# Side-chain chemistry of a minibinder against a Sphingobacterium sigma-70 factor

A helical surface that mixes aliphatic and aromatic side chains with charged ones poses a twofold problem: a binder must cover the nonpolar patches without stripping water from charges it cannot pair. Such a surface was addressed here on an RNA polymerase sigma-70 factor from Sphingobacterium, possibly a single domain of it, with a 73-residue minibinder. All structures and binding outcomes were computed, and none was tested by experiment.

Target sequence: MNAVDSDKVLFAKYYRSLCYFAMQMVRDESLAEDLAQDAFVTYFQQRGSLSGEEKAIKSFLYATVKYAVYNLNRKSKTVEKFWQRSGYQESDDIDYEHQVIRAEFMAAIYATLSTLPEGCQRVMTMTYIDGFTNEEIAEQLKISLNTIKTQKKRGLHVLRSKLRPDYFSIIFAWFLIA

Starting binder: DDDDDDDDAERGRRMSYLYLFFAQLREEKRAWRAAHGDGADGPIYLQLFTPDEIDRILDALRASPAFRAFVAA

Predicted complex (target, then binder):
Amino acid sequence: MNAVDSDKVLFAKYYRSLCYFAMQMVRDESLAEDLAQDAFVTYFQQRGSLSGEEKAIKSFLYATVKYAVYNLNRKSKTVEKFWQRSGYQESDDIDYEHQVIRAEFMAAIYATLSTLPEGCQRVMTMTYIDGFTNEEIAEQLKISLNTIKTQKKRGLHVLRSKLRPDYFSIIFAWFLIA
Amino acid sequence: DDDDDDDDAERGRRMSYLYLFFAQLREEKRAWRAAHGDGADGPIYLQLFTPDEIDRILDALRASPAFRAFVAA
């Protein structure tokens, strides 16, 4: 068993969700990617002294990004003045965990989109991420409006089939719904 | 060791996070519909759950003993 192979699996699993988590706070894609990458660098440097349990690793990665953003906001002279005047405080645990759940939801959506056949993936991305109309997609891809509707139906079916049961199972297992 | 009490509080806290997530999702679906009409496509994350499914999830969360205990505290 190779620690590098375990590290690659961990990176593939959490990198995109960490990027979306950071994006919610900094609203700068390049900075968000740097923060997510830096969190992994920090983890790899310290993993010998950390729990190997995946839940602990996940918590460490998200906390590292949160701390880095907090320090960026606190050290910025303009941002520091804004926080002081507005009365802004670091988010409570509810805002933090809500942002984590949302980031993981978005990462799961994009991961599932990447498994679709290329034509389906392209239509879904153009519609829902890039915001093109059906008419614009038809013109750019040289396909009929009916084909576009069929590909969107196919893509949504896959997303719902893979994501809704997983989210229901996770939610109910966590809550032990009586 | 009273880890069971901490586990119940943590479970209720996690349920409140999920409640906020689905409540916000429901509100974003309503706002999109109001702004763009019933037939307009919206962001992909609004397409995965129907309003009825979201309402069922929110009702289940509100009925949970761990969630109710957390909110009361």

The binder met the target mainly through its first helix, the following loop and its second helix. Each mutant was made from, and compared with, the best design so far, termed the incumbent.

## The loop after the first helix

Gln47Lys was predicted to leave the binder about as potent as the incumbent. Like glutamine, lysine at this loop position lay against target Leu156 and hydrogen-bonded to target Arg160 through the backbone. Neither contact appeared to need the amide tip, which may explain the tolerance. Gln47 was retained.

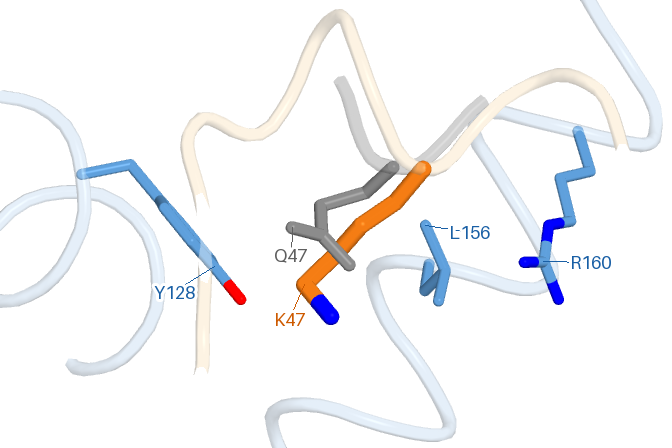
Gln47Lys beside target Tyr128, Leu156 and Arg160, with the old side chain in gray, the new one in orange and target residues in blue. In every panel, a dashed line is a polar contact in that particular model; a bond that most other predictions lack is treated as absent in the text.

The Leu48Lys mutant was a far weaker predicted binder than the incumbent and was discarded. The neighbouring loop residue Leu48 had nestled among target Phe105, Ile109, Leu159 and Leu163, whereas the mutant could not be placed reliably. Burying a charged amine in this wholly nonpolar pocket probably carried a heavy desolvation cost.

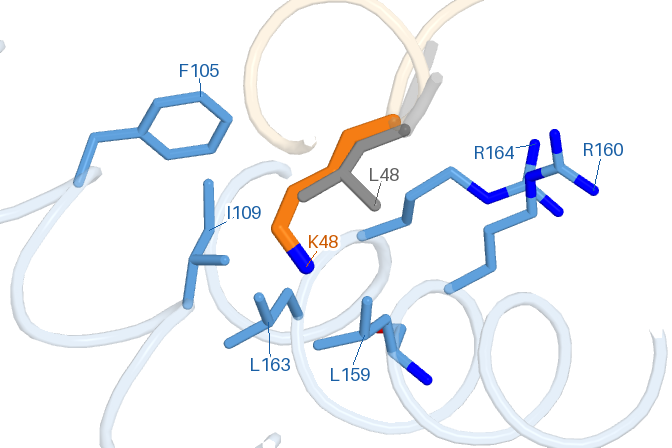
Leu48Lys, laid onto the earlier design's pose, among target Phe105, Ile109, Leu159 and Leu163.

Asp41Val, built from the same incumbent, was computed to be the weaker binder of the two. Earlier in the loop, Asp41 had rested against target Tyr128 and formed a salt bridge with target Lys152. No dependable pose emerged with valine, whose inability to pair with the lysine was a plausible cause. The aspartate stayed.

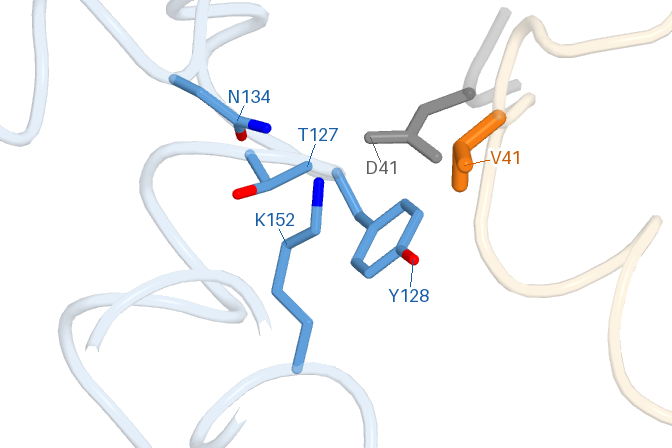
Asp41Val, laid onto the earlier design's pose, near target Thr127, Tyr128 and Lys152.

## Phenylalanines of the first helix and loop

With Phe21Tyr, predicted binding went down. Phe21, on the first helix, had been surrounded by target His98, Ile101, Arg102 and Phe105, and the mutant's placement was uncertain. Tyrosine adds only a hydroxyl, so the result suggested that this enclosed site lacked either room or a hydrogen-bonding partner for it. The substitution was rejected.

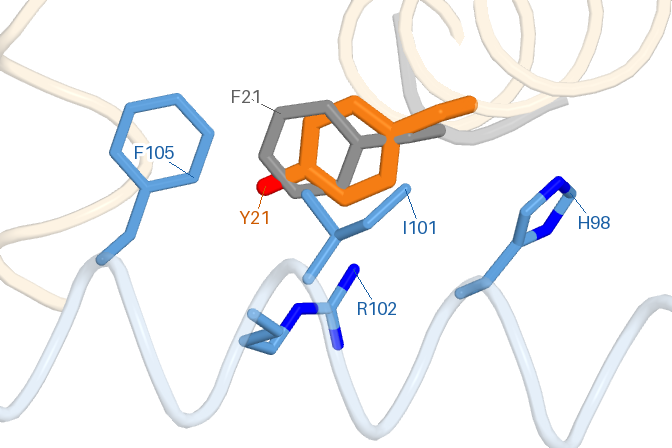
Phe21Tyr with target His98, Ile101, Arg102 and Phe105.

Phe49Leu was likewise expected to render the binder less potent, and was not kept. The ring of Phe49, in the loop, had contacted target Phe105 and Arg164; leucine gave no trustworthy model of the complex. Nonpolar character alone seemed insufficient, perhaps because a broad, flat ring fits aromatic and arginine neighbours better than a shorter, branched chain does.

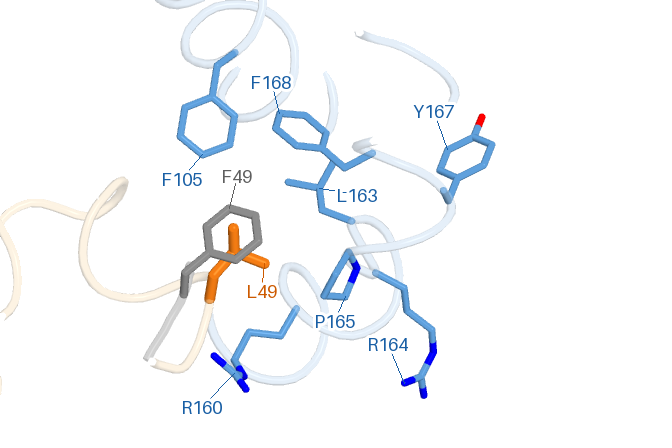
Phe49Leu near target Phe105, Arg164, Tyr167 and Phe168.

## Charged positions on the helices

The Arg11Gln mutant was essentially no different from the incumbent in predicted binding. Arg11, early in the first helix, had only grazed target Phe175 and Leu176, and glutamine merely brushed target Trp174. Elsewhere, binder Phe22 gained contact with target Tyr167 while binder Asp41 lost contact with target Tyr128. The position seemed too peripheral for its charge to matter, and the incumbent stood.

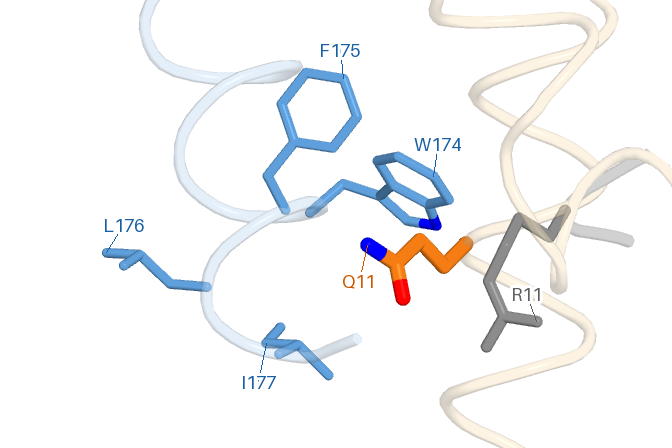
Arg11Gln near target Trp174, Phe175 and Leu176.

Introducing Glu28Leu into the incumbent produced a weaker predicted binder, which was dropped. Glu28, farther along the first helix, had formed a salt bridge with target Arg102, and without it the binder could not be positioned with confidence. Leucine offers nothing to balance a guanidinium charge, so loss of the ion pair was the likely explanation.

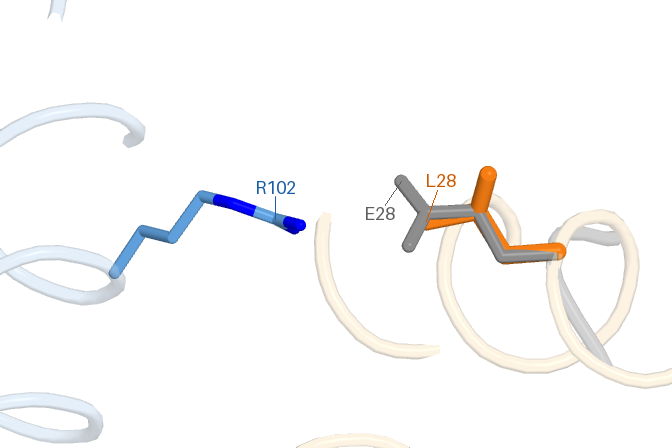
Glu28Leu, laid onto the earlier design's pose, opposite target Arg102.

Computed binding fell with Glu53Tyr, in the second helix. Glutamate had lain along target Arg164 and formed a salt bridge with it; tyrosine still touched the arginine and reached target Phe168, but the bridge was gone. Binder Leu18 gained contact with target Phe172, and binder Leu48 a backbone hydrogen bond to target Arg160, while binder Phe22 and Phe49 parted from target Ile171 and Arg164, respectively. The new contacts apparently did not repay these losses, and Glu53 was kept.

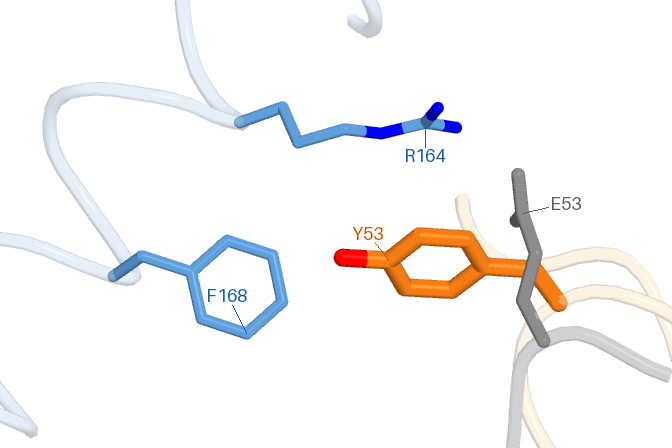
Glu53Tyr with target Arg164 and Phe168.

## Nonpolar positions in the loop and first helix

Ile44Ser was predicted to make the binder far less potent than the incumbent and was set aside. From the loop, Ile44 had filled the space between target Ile109, Tyr128 and Leu159, sharing part of the Leu48 pocket. The mutant yielded no credible pose. A small, polar serine would presumably leave a cavity there and place a hydroxyl in oily surroundings.

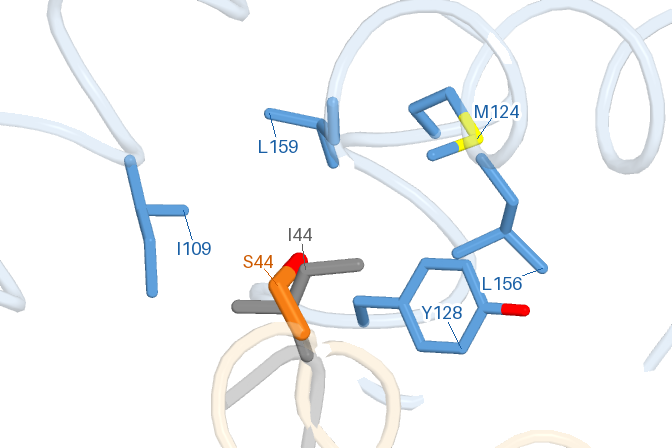
Ile44Ser, laid onto the earlier design's pose, among target Ile109, Met124, Tyr128, Leu156 and Leu159.

The Phe22Asp mutant was modelled as a weaker binder than the incumbent. Phe22, on the first helix, had touched target Ile171, but aspartate made no persistent contact and the pose shifted. Binder Phe21 left target Ile101 for Ile171 and Phe175, binder Tyr17 lost target Ile94 and Glu97, and binder Asp41 gained a hydrogen bond to target Tyr128. Exchanging a ring for a carboxylate beside a nonpolar patch may have unseated the helix. Phe22 was retained.

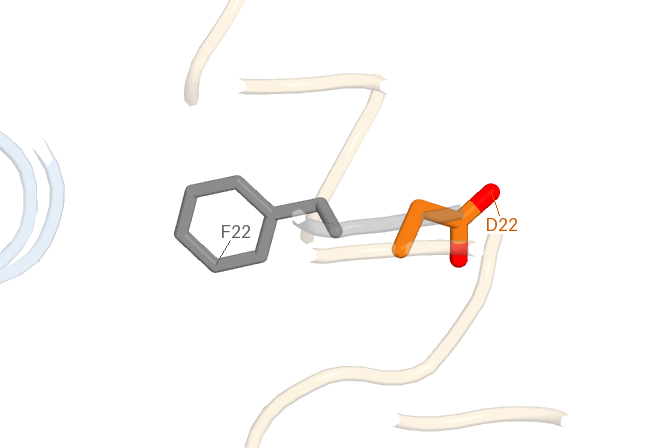
Phe22Asp, with the old binder laid onto the new pose and no target residue close enough to be drawn.

## The first helix near target Ile94

Ser16Thr, made from the incumbent, was neither stronger nor weaker in the prediction and was not adopted. Serine had made only glancing contact with target Ile94, and threonine made none consistently, as might be expected at a marginal position. Binder Leu18 also lost contact with target Ile171, at no evident cost.

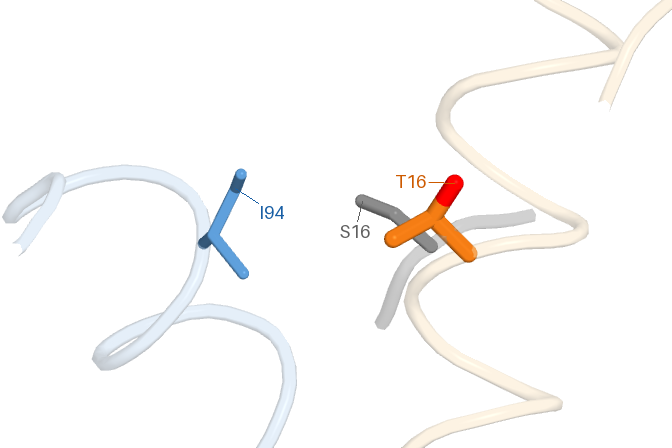
Ser16Thr near target Ile94.

With Tyr17Asn, predicted binding went up, and this mutant became the incumbent. Tyrosine had leaned against target Asp93, Ile94 and Glu97 without hydrogen bonding. Asparagine contacted Ile94, Glu97 and His98, and hydrogen-bonded to Glu97 and to the backbone of His98. A short amide plausibly suited this polar stretch better than a bulky ring.

The surroundings also adjusted. Binder Phe21 gained a backbone hydrogen bond to target His98, and binder Met15 and Phe22 reached target Trp174 and Tyr167, respectively. Binder Leu18 and Phe22 lost target Ile171, and binder Glu53 lost its close packing against target Arg164.

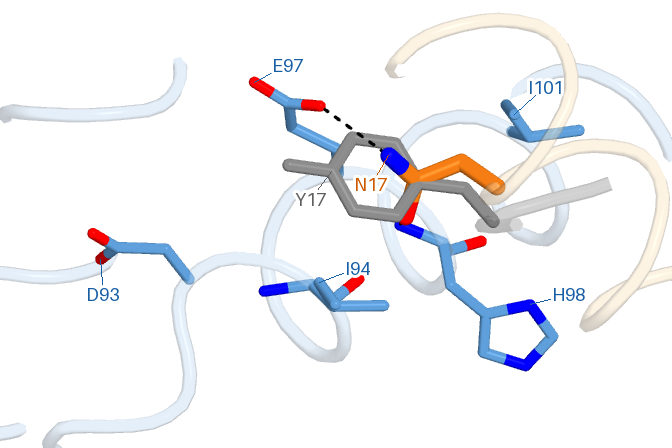
Tyr17Asn with target Asp93, Ile94, Glu97, His98 and Ile101.

## The loop opposite target Arg102

Tyr45His was predicted to render the binder more potent than the Asn17 incumbent, and was carried forward. Both side chains at this loop position hydrogen-bonded to target Arg102 and sat against target Phe105 and Met106. The unchanged contacts did not explain the gain, although the smaller ring may have made the same interactions with a more comfortable geometry.

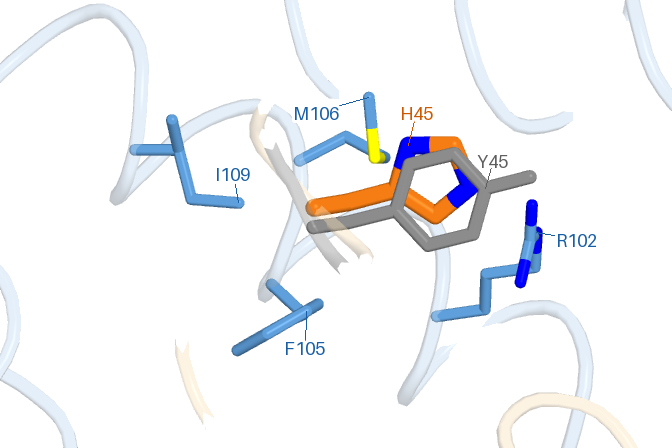
Tyr45His with target Arg102, Phe105, Met106 and Ile109.

## The first helix between target Trp174 and His98

The Leu18Tyr mutant was a stronger predicted binder than the incumbent carrying Asn17 and His45, and replaced it. In that design, Leu18 had contacted only target Ile101. Tyrosine kept this contact and extended to target Tyr167, Ile170 and Trp174, while binder Leu61 gained contact with target Ile171. The larger ring probably filled space that leucine had left open, linking the target's helices through aromatic and aliphatic packing.

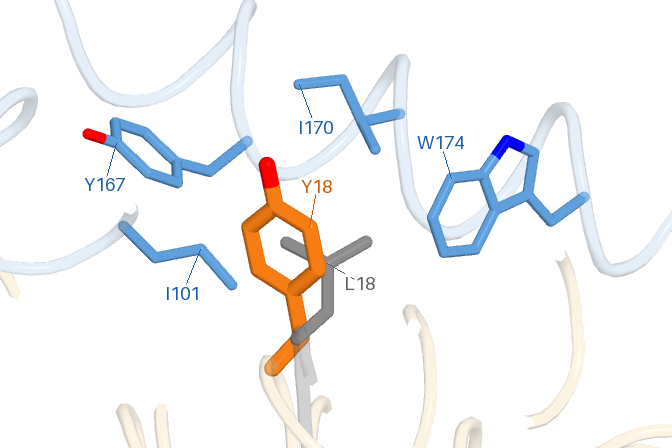
Leu18Tyr among target Ile101, Tyr167, Ile170 and Trp174.

Met15Leu was built on the new incumbent and was computed to bind about equally well. Methionine had lain against target Trp174, which the shorter leucine only skimmed. Binder Tyr18 also lost contact with Trp174, and binder Glu53 its packing against target Arg164. These losses had no clear effect, suggesting that close contact with the tryptophan was not decisive. Met15 remained.

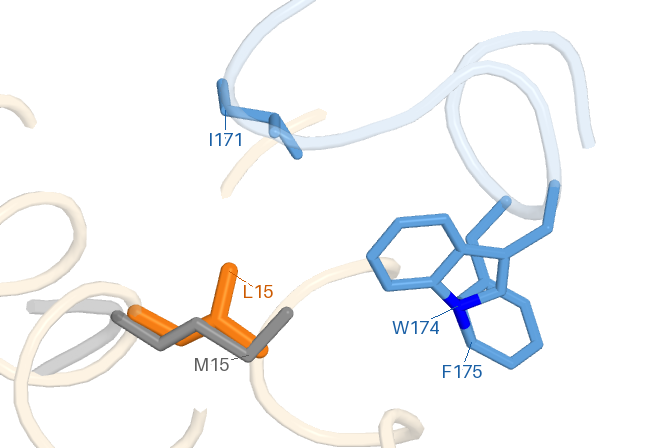
Met15Leu near target Ile171, Trp174 and Phe175.

Predicted binding stayed put with Gln24Glu. In the incumbent, Gln24 had rested against target Arg102, whereas glutamate instead hydrogen-bonded to target His98. No salt bridge to the arginine appeared despite the new negative charge, and the exchange of one contact for another seemed roughly even. Gln24 was kept.

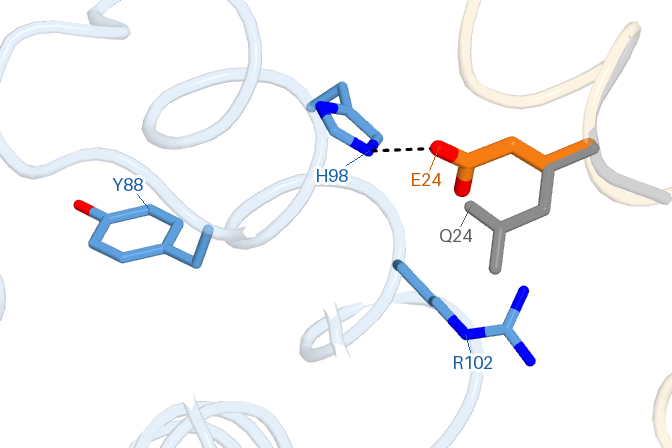
Gln24Glu with target Tyr88, His98 and Arg102.

## The whole interface

The best design overall was Tyr17Asn/Leu18Tyr/Tyr45His. It was predicted to bind far better than the starting design, with a confidently modelled interface.

Final binder: DDDDDDDDAERGRRMSNYYLFFAQLREEKRAWRAAHGDGADGPIHLQLFTPDEIDRILDALRASPAFRAFVAA

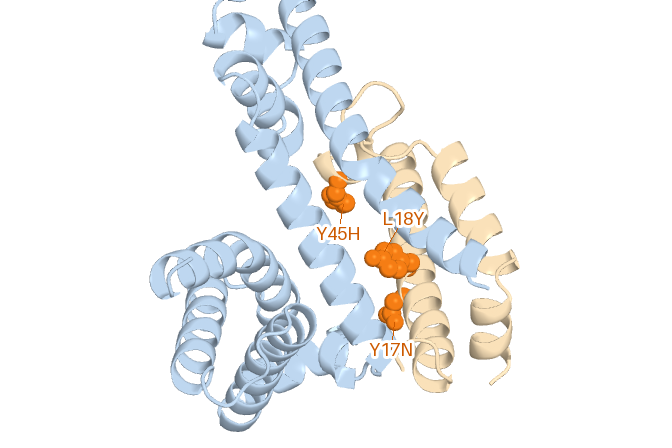
The final complex, with the target in pale blue, the binder in pale orange and side chains that differ from the start as orange spheres.

The predictions favored sizeable nonpolar side chains at binder positions 44 and 48, facing the pocket lined by target Phe105, Ile109, Tyr128, Leu159 and Leu163; serine at 44 and lysine at 48 caused the largest computed losses. Ring shape also appeared to matter. Phenylalanine was preferred to tyrosine at 21, leucine at 49 and aspartate at 22, while tyrosine outperformed leucine at 18, between target Ile101 and Tyr167.

Around this core, the models favored acidic binder residues at 28, 41 and 53, paired with target Arg102, Lys152 and Arg164, respectively. They also preferred compact hydrogen-bonding side chains to tyrosine in two places: asparagine at 17, facing target Glu97 and His98, and histidine at 45, facing target Arg102. Binder positions 11, 15, 16, 24 and 47 tolerated the one substitution tried at each. The changes to avoid, on these predictions, were putting polar groups into the nonpolar core, shrinking its side chains, and trading a salt bridge for a hydrophobic or aromatic residue.